# Side-chain substitutions in a minibinder against a DUF4375 protein

The surface covered by the binder was largely helical and rich in acidic residues, with exposed aromatic side chains, a short glycine-containing loop and a hydrophobic stretch near the N-terminus. It belonged to the DUF4375 domain-containing protein from Nocardioides jejuensis, and the 65-residue minibinder met it with two helices.

Target sequence: MTCLDDQMRVVAALSMTAVLSVTACSGSGKSQQTPSDSTPTAASIDSVTPMPTDDAWDLYERLGDGDRSALSTRQQAVFAICDLRQEVNSGGFDSYFRSWGGDTAQVALVALPEALGDSWAALLQEAMRTLGPQYPADADARSDLLEDRDVIAELNELDSRLYELEEATDADDRVNAYLAAAP

Starting binder sequence: HHSERRRIHLIIFKAFRALRKRIKKRAGENPEAAERLLELINEFFDSFRDVFREIDREYRRRRRR

Structure prediction before any mutation:
């Protein structure tokens, strides 16, 4: 609870500081005046507003840690792609495979051709194959395989290829469009 | 436990994503400079990745015991 928790808080704080510093340099004088919704709207909203307009990351932040079985198939696919993107872009494929985030890799693999394209799907498939011919469903099994295999340099190269795909793709817009196209 | 880890990874990802988006928006003004900055950010990702792997390894050790 001590050193490790503190290190994670320091890394998170440094990341927040970097983002705030870039924002402060660009537009520190920005006034954000949100209109207050008053009492008369509350009763009308229940009968007129069919669904929240949250984007994929908004939904993922609220619902991604819970039981996903109540979500639509397309929402579950979006969350699997979010699992992939947030894990690889922070800790790489090694982190993705060793954690519960990698539990949804097969769901992401199926959805990626439509959501982000064949290059994304091919990359994920190549990364999954470093674990062997079958992808273990259990994170501890994946961790054990990674301890036995000498694939970290290969996974690091695949991380760099995902960074390149992120640069070449407006993935946020594509995943939001994929989510919105649901029947 | 999984929720806390996922939150920290997500915060880091969102910080770097915001930085990438800002650089890409300005790429039309100076594409060569934008490409250089993206290369620099990717080098920093490599360094943060190594740190996160060590933190995750420590979490797995403590979870085991």
């Amino acid at each position: 609870m001590t050193c490790l928790d503190d290190q994670m808080r320091v890394v998170a704080a440094l990341s927040m500081t970097a983002v705030l510093s870039v924002t402060a340099c660009s537009g520190s004088g920005k006034s954000q005046q949100t209109p207050s919704d008053s009492t008369p709207t509350a009763a009308s909203i229940d009968s007129v507003t069919p669904m929240p307009t949250d984007d994929a990351w908004d939904l993922y932040e609220r619902l991604g840690d819970g039981d996903r079985s109540a979500l639509s198939t397309r929402q579950q696919a979006v969350f699997a792609i979010c699992d992939l993107r947030q894990e690889v872009n922070s800790g790489g494929f090694d982190s993705y495979f060793r954690s519960w985030g990698g539990d949804t890799a097969q769901v992401a693999l199926v959805a990626l051709p439509e959501a982000l394209g064949d290059s994304w799907a091919a990359l994920l498939q190549e990364a999954m194959r470093t674990l062997g011919p079958q992808y273990p469903a259990d994170a501890d099994a994946r961790s054990d395989l990674l301890e036995d295999r000498d694939v970290i340099a290969e996974l690091n190269e695949l991380d760099s290829r995902l960074y390149e795909l992120e640069e070449a793709t407006d993935a946020d817009d594509r995943v939001n469009a994929y989510l919105a196209a649901a029947p | 436990h999984h929720s806390e880890r996922r939150r920290i990874h997500l915060i880091i990802f969102k910080a770097f994503r915001a930085l990438r988006k800002r650089i890409k928006k300005r790429a039309g003004e100076n594409p060569e400079a934008a490409e250089r900055l993206l290369e620099l950010i990717n080098e920093f990702f490599d360094s943060f990745r190594d740190v996160f792997r060590e933190i995750d390894r420590e979490y797995r050790r403590r979870r085991r015991r």

All structures were computed, and every effect on binding was judged from a prediction model's assessment of the interface, with nothing measured. Each trial was compared with the parent sequence, meaning the best design up to that point. All substitutions were in the binder.

## Trial 1: Phe13Leu + Lys24Arg + Arg49Gly

Phe13Leu + Lys24Arg + Arg49Gly produced a large predicted loss. Binder Phe13 had rested against target Trp57, Arg85, Gln86 and Asn89, while Lys24 had hydrogen-bonded to the target backbone around Glu167. Binder Arg49 had lain against the target's Gly91–Gly92 loop and formed a salt bridge with Asp159. The variant could not be placed reliably, and the loss could not be assigned to any one substitution.

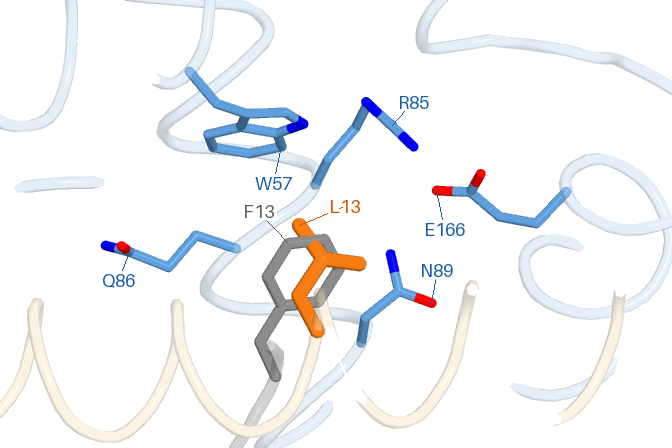
Phe13Leu is shown with the old side chain in gray, the new one in orange and target residues, including Trp57, Arg85 and Asn89, in blue. Here and below, any dashes link polar atoms that lie close in one sampled model; a bond that most other predictions lack is treated as absent in the text.

## Trial 2: Arg53Thr

With Arg53Thr, predicted binding was weaker. The binder's arginine had formed salt bridges with target Asp94 and Asp159, and hydrogen bonds with Asn156 and the Gly91 backbone. No dependable binding geometry emerged for the variant, but a short, neutral threonine probably lacked the reach and charge to serve this acidic patch.

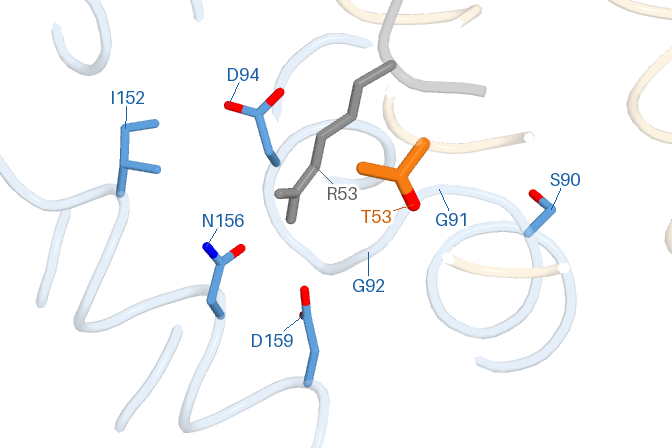
Arg53Thr is shown with target Gly91, Asp94, Asn156 and Asp159.

## Trial 3: Arg22Val + Arg53His + Arg62Phe

Arg22Val + Arg53His + Arg62Phe was inferior by the score. Besides binder Arg53, it replaced Arg22, which had hydrogen-bonded to target Ser26, and Arg62, which had leaned on target Leu4. The new contacts were uncertain. The result fitted a preference for arginine at position 53, although the other substitutions may have contributed.

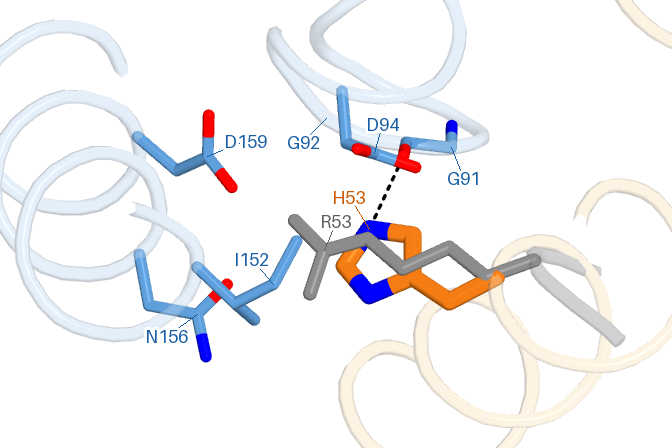
Arg53His is shown with target Gly91, Asp94, Ile152 and Asp159.

## Trial 4: Arg49Thr

Arg49Thr made the modelled interaction much weaker. This change alone left the binder without a reliable placement. Threonine presumably could neither span the target's glycine loop nor replace the salt bridge to Asp159. The loss of the same arginine could therefore have explained much of trial 1.

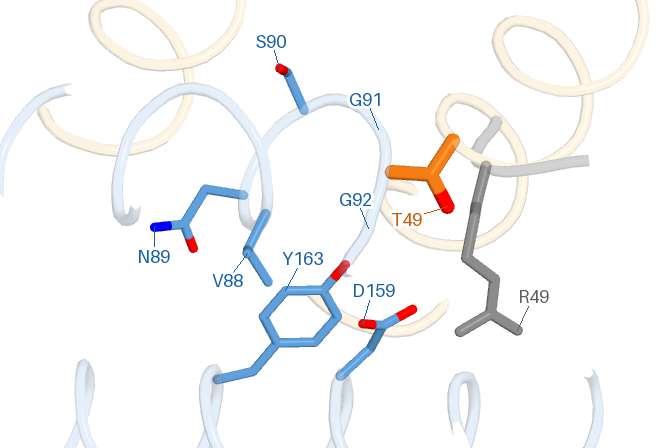
Arg49Thr is shown with target Gly91, Gly92, Asp159 and Tyr163.

## Trial 5: Arg5Tyr + Val51Ala

Arg5Tyr + Val51Ala was far inferior by the score. Binder Arg5 had paired with target Glu87 and hydrogen-bonded to Ser95 and Ser99, whereas binder Val51 had only grazed target Val11. Removal of the charged contact seemed the likelier cause, but the substitutions were not separated and the variant's geometry was unresolved.

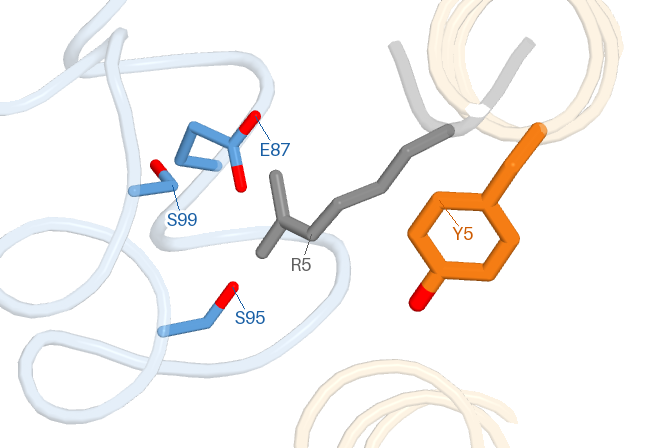
Arg5Tyr is shown with target Glu87, Ser95 and Ser99.

## Trial 6: His2Glu + Asn42Asp

His2Glu + Asn42Asp brought a predicted loss. Binder His2 had contacted target Trp100, and binder Asn42 had touched target Tyr163 while hydrogen-bonding to Glu167. Added negative charge may have been repelled by the acidic surface, though there was no trustworthy model of the complex to confirm it. The starting design remained the parent sequence.

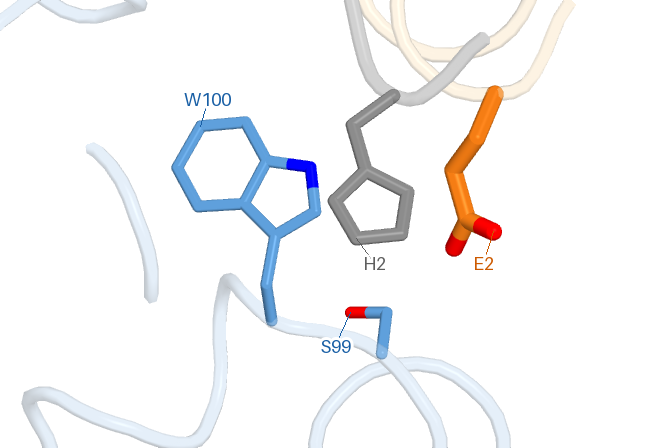
His2Glu is shown with target Ser99 and Trp100.

## Trial 7: Arg22Ala + Phe45Tyr + Arg60Ala

Arg22Ala + Phe45Tyr + Arg60Ala gave a predicted gain and was carried forward. Where binder Phe45 had rested on target Tyr163, the tyrosine hydrogen-bonded to the backbone of target Asn89. Binder Ala60 removed a positive charge from beside target Arg98, and Ala22 gave up the hydrogen bond to target Ser26.

The binder also shifted, its Arg6 gaining a salt bridge to target Asp83 and its Arg49 a hydrogen bond to the Asn89 backbone. Both the added hydroxyl and the relief of repulsion were plausible contributors, but neither was tested alone.

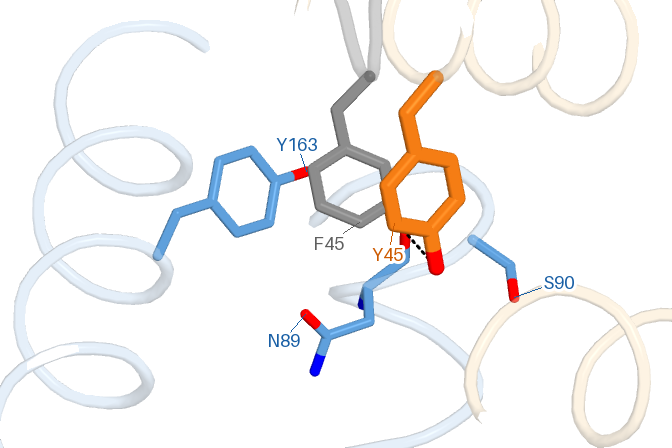
Phe45Tyr is shown with target Asn89, Ser90 and Tyr163.

## Trial 8: Ile8Leu + Ile11Leu + Arg57Glu

After Ile8Leu + Ile11Leu + Arg57Glu, the modelled interaction got weaker. Neither leucine made a persistent contact. Binder Arg57 had paired with target Asp94 while lying near Arg98, and glutamate reversed that arrangement, attracting Arg98 but facing the like charge of Asp94. As the binder moved, it also lost links to target Asp83, Gly91 and Glu147. The new salt bridge apparently did not make up for these changes.

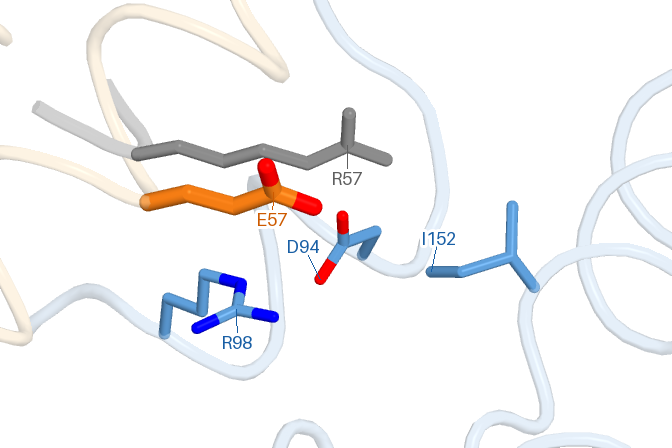
Arg57Glu is shown with target Asp94, Arg98 and Ile152.

## Trial 9: Ile55Leu

Ile55Leu left predicted binding essentially unchanged and was not retained. Neither side chain engaged the target consistently in this parent sequence, which probably explained why exchanging similar hydrophobic residues mattered little.

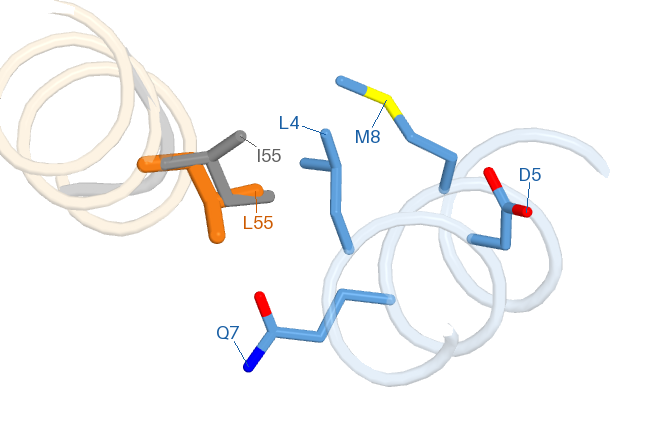
Ile55Leu is shown with target Leu4, Gln7 and Met8.

## Trial 10: Phe13Trp

Phe13Trp was superior by the score and entered the parent sequence. The phenylalanine had by then contacted target Trp57 and Asn89, and tryptophan kept both while reaching Arg85 and Gln86. As the only substitution, it accounted for the gain, probably because the larger indole ring covered this site more fully.

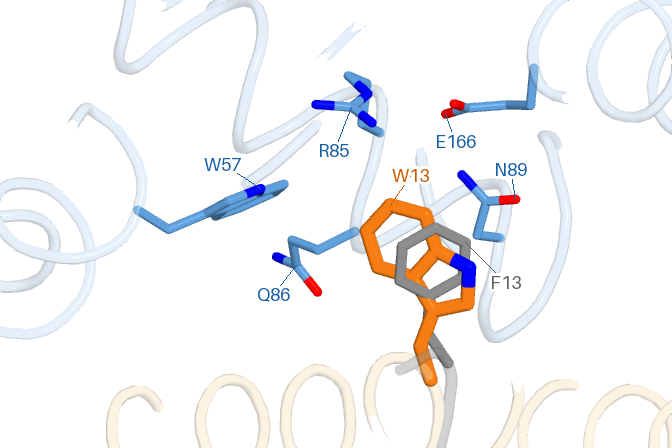
Phe13Trp is shown with target Trp57, Arg85, Gln86 and Asn89.

## Trial 11: Asp56Thr

With Asp56Thr, predicted binding was stronger, and the substitution was kept. The binder's aspartate had hydrogen-bonded to target Ser95 but sat close to the negative charge of Glu87. Threonine preserved the bond and the packing against Ser95 without that charge. Reduced repulsion was the likely benefit, even though binder Arg6 lost a hydrogen bond to target Tyr60.

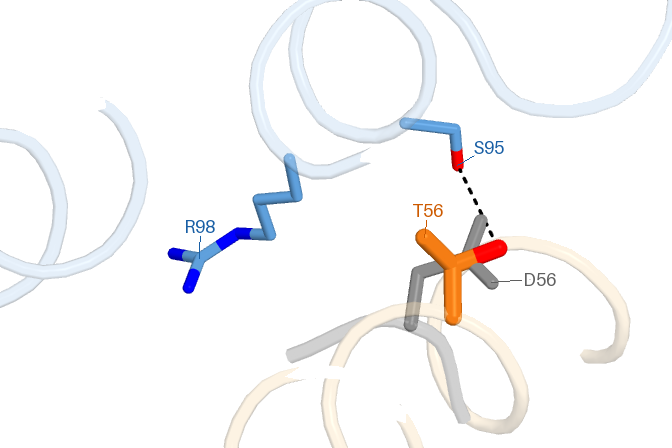
Asp56Thr is shown with target Ser95 and Arg98.

## Trial 12: Arg7Phe + Arg17Lys + Arg20His

Arg7Phe + Arg17Lys + Arg20His led to a large predicted loss. Binder position 7 had no lasting contact before or after, and Lys17 preserved the salt bridge to target Asp172. Binder His20, however, only brushed target Glu167, with which the arginine had formed a salt bridge. That was the clearest local change, but binder His9 also lost its hydrogen bond to target Gln86, and no single cause was established.

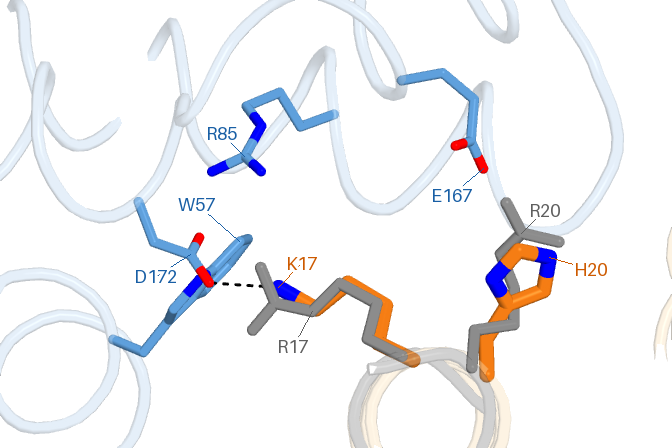
Arg17Lys + Arg20His is shown with target Trp57, Arg85, Glu167 and Asp172.

## Trial 13: His9Gly + Phe52Tyr

His9Gly + Phe52Tyr made the modelled interaction stronger, and both were carried forward. Binder His9 had hydrogen-bonded to target Gln86, and both old side chains had rested on target Ser90. Binder Tyr52 now hydrogen-bonded to target Gln86 and Glu87 and lay across Ser90, Gly91 and Ser95, while the backbone of binder Gly9 bonded to Ser90.

In the shifted complex, binder Arg6 gained salt bridges to target Asp83 and Glu87. Removing the histidine may have made room for the tyrosine hydroxyl, so the pair may have worked together despite glycine's usual cost to a helix.

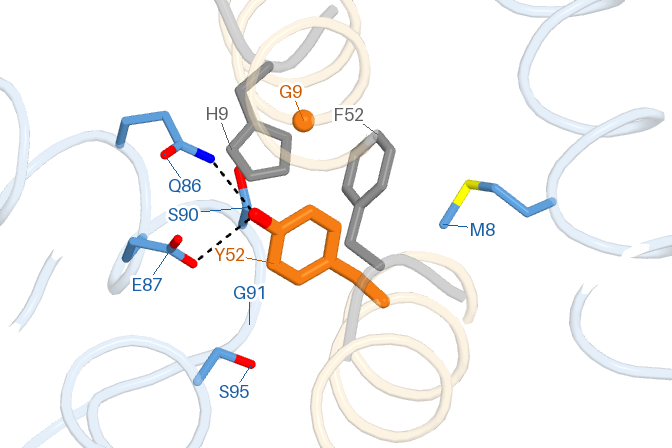
His9Gly + Phe52Tyr is shown with target Gln86, Glu87, Ser90 and Ser95.

## Trial 14: Ser3Asn + Arg7Lys + Leu19Tyr

Ser3Asn + Arg7Lys + Leu19Tyr was about level by the score and was not adopted. Binder Asn3 touched target Asp65 as serine had, and Lys7 only skimmed it. Binder Tyr19 made fuller contact than leucine with target Val19 and Val22, while binder Ile55 lost contact with target Leu4. The extra hydrophobic packing brought no evident net benefit.

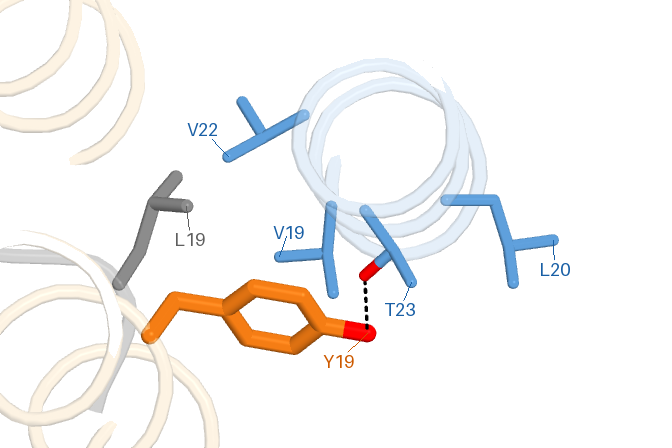
Leu19Tyr is shown with target Val19, Leu20, Val22 and Thr23.

## Trial 15: Arg62Gln

Arg62Gln made no appreciable difference to predicted binding, so the parent sequence stood. The arginine had only a marginal contact with target Thr2, and glutamine found no stable partner. The binder shifted, gaining a contact with target Trp100 and losing some packing against Leu4, Met8 and Val11, which suggested some tolerance along the target's N-terminal stretch.

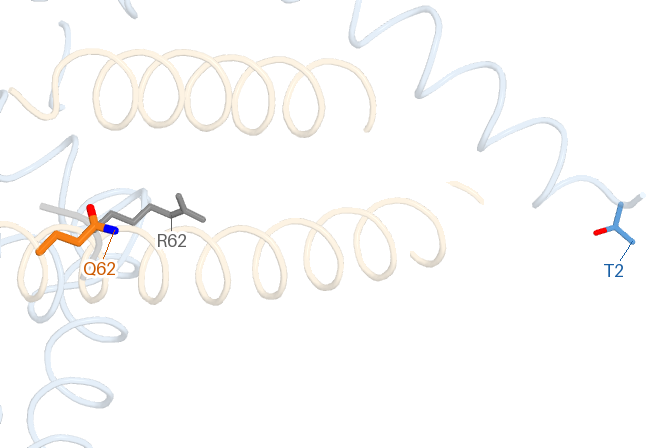
Arg62Gln is shown with target Thr2.

## Trial 16: Trp13Gln + Arg53Asn

With Trp13Gln + Arg53Asn, predicted binding was much weaker. Binder Gln13 still touched target Trp57 and Asn89 but lost the tryptophan's contacts with Arg85 and Glu166 and its hydrogen bond to Asn89. Binder Asn53 kept the bond to the target's Gly91 backbone but no longer reached Asp94. The binder also moved, breaking the salt bridge from its Arg6 to target Glu87. Earlier single substitutions suggested that both smaller side chains could have contributed.

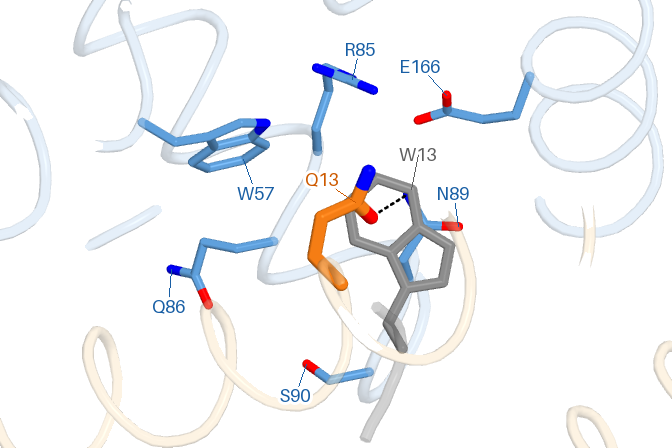
Trp13Gln is shown with target Trp57, Arg85, Asn89 and Glu166.

## Arg22Ala + Phe45Tyr + Arg60Ala + Phe13Trp + Asp56Thr + His9Gly + Phe52Tyr

The best design was the parent sequence established in trial 13, which also carried the substitutions from trials 7, 10 and 11. It was far superior to the start by the score, and its interface was predicted with confidence.

Final binder sequence: HHSERRRIGLIIWKAFRALRKAIKKRAGENPEAAERLLELINEFYDSFRDVYREITREYARRRRR

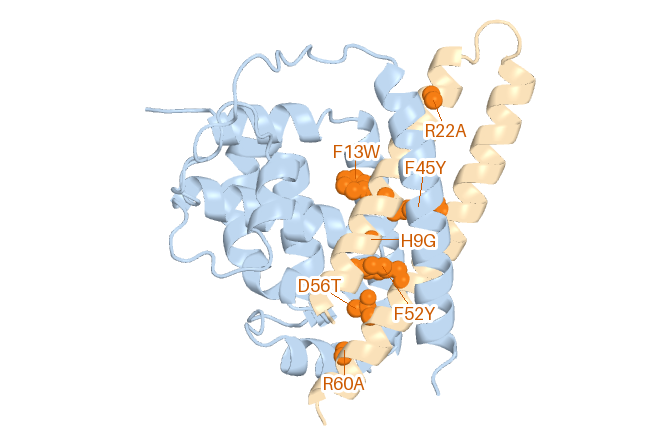
The whole final complex is shown with the target in pale blue, the binder in pale orange and the side chains that differ from the start as orange spheres.

The predictions favored a binder built around the target segment from Arg85 to Ser95. Binder position 13 did best with a large aromatic residue, tryptophan, against target Trp57 and Asn89, and position 56 with a neutral hydrogen-bonding residue, threonine, beside target Ser95. Tyrosines at binder positions 45 and 52 supplied hydrogen bonds to the same segment. They were supported only in combination, Tyr45 with alanines at 22 and 60, and Tyr52 with glycine at 9.

Around this centre, the predictions favored long, positively charged side chains. The evidence was most direct for binder Arg49 and Arg53, which in the final model bonded to the target backbone at Asn89 and Gly91, respectively. Binder Arg5, Arg20 and Arg57 paired with target Glu87, Glu167 and Asp94 but were replaced only alongside other residues, and the case for binder Arg6 rested on its contacts alone. The changes to avoid, as modelled, were shortening these arginines, placing acidic residues near the target's carboxylates and probably shrinking position 13. The substitutions tried at binder positions 3, 19 and 55, and glutamine at 62, made little predicted difference.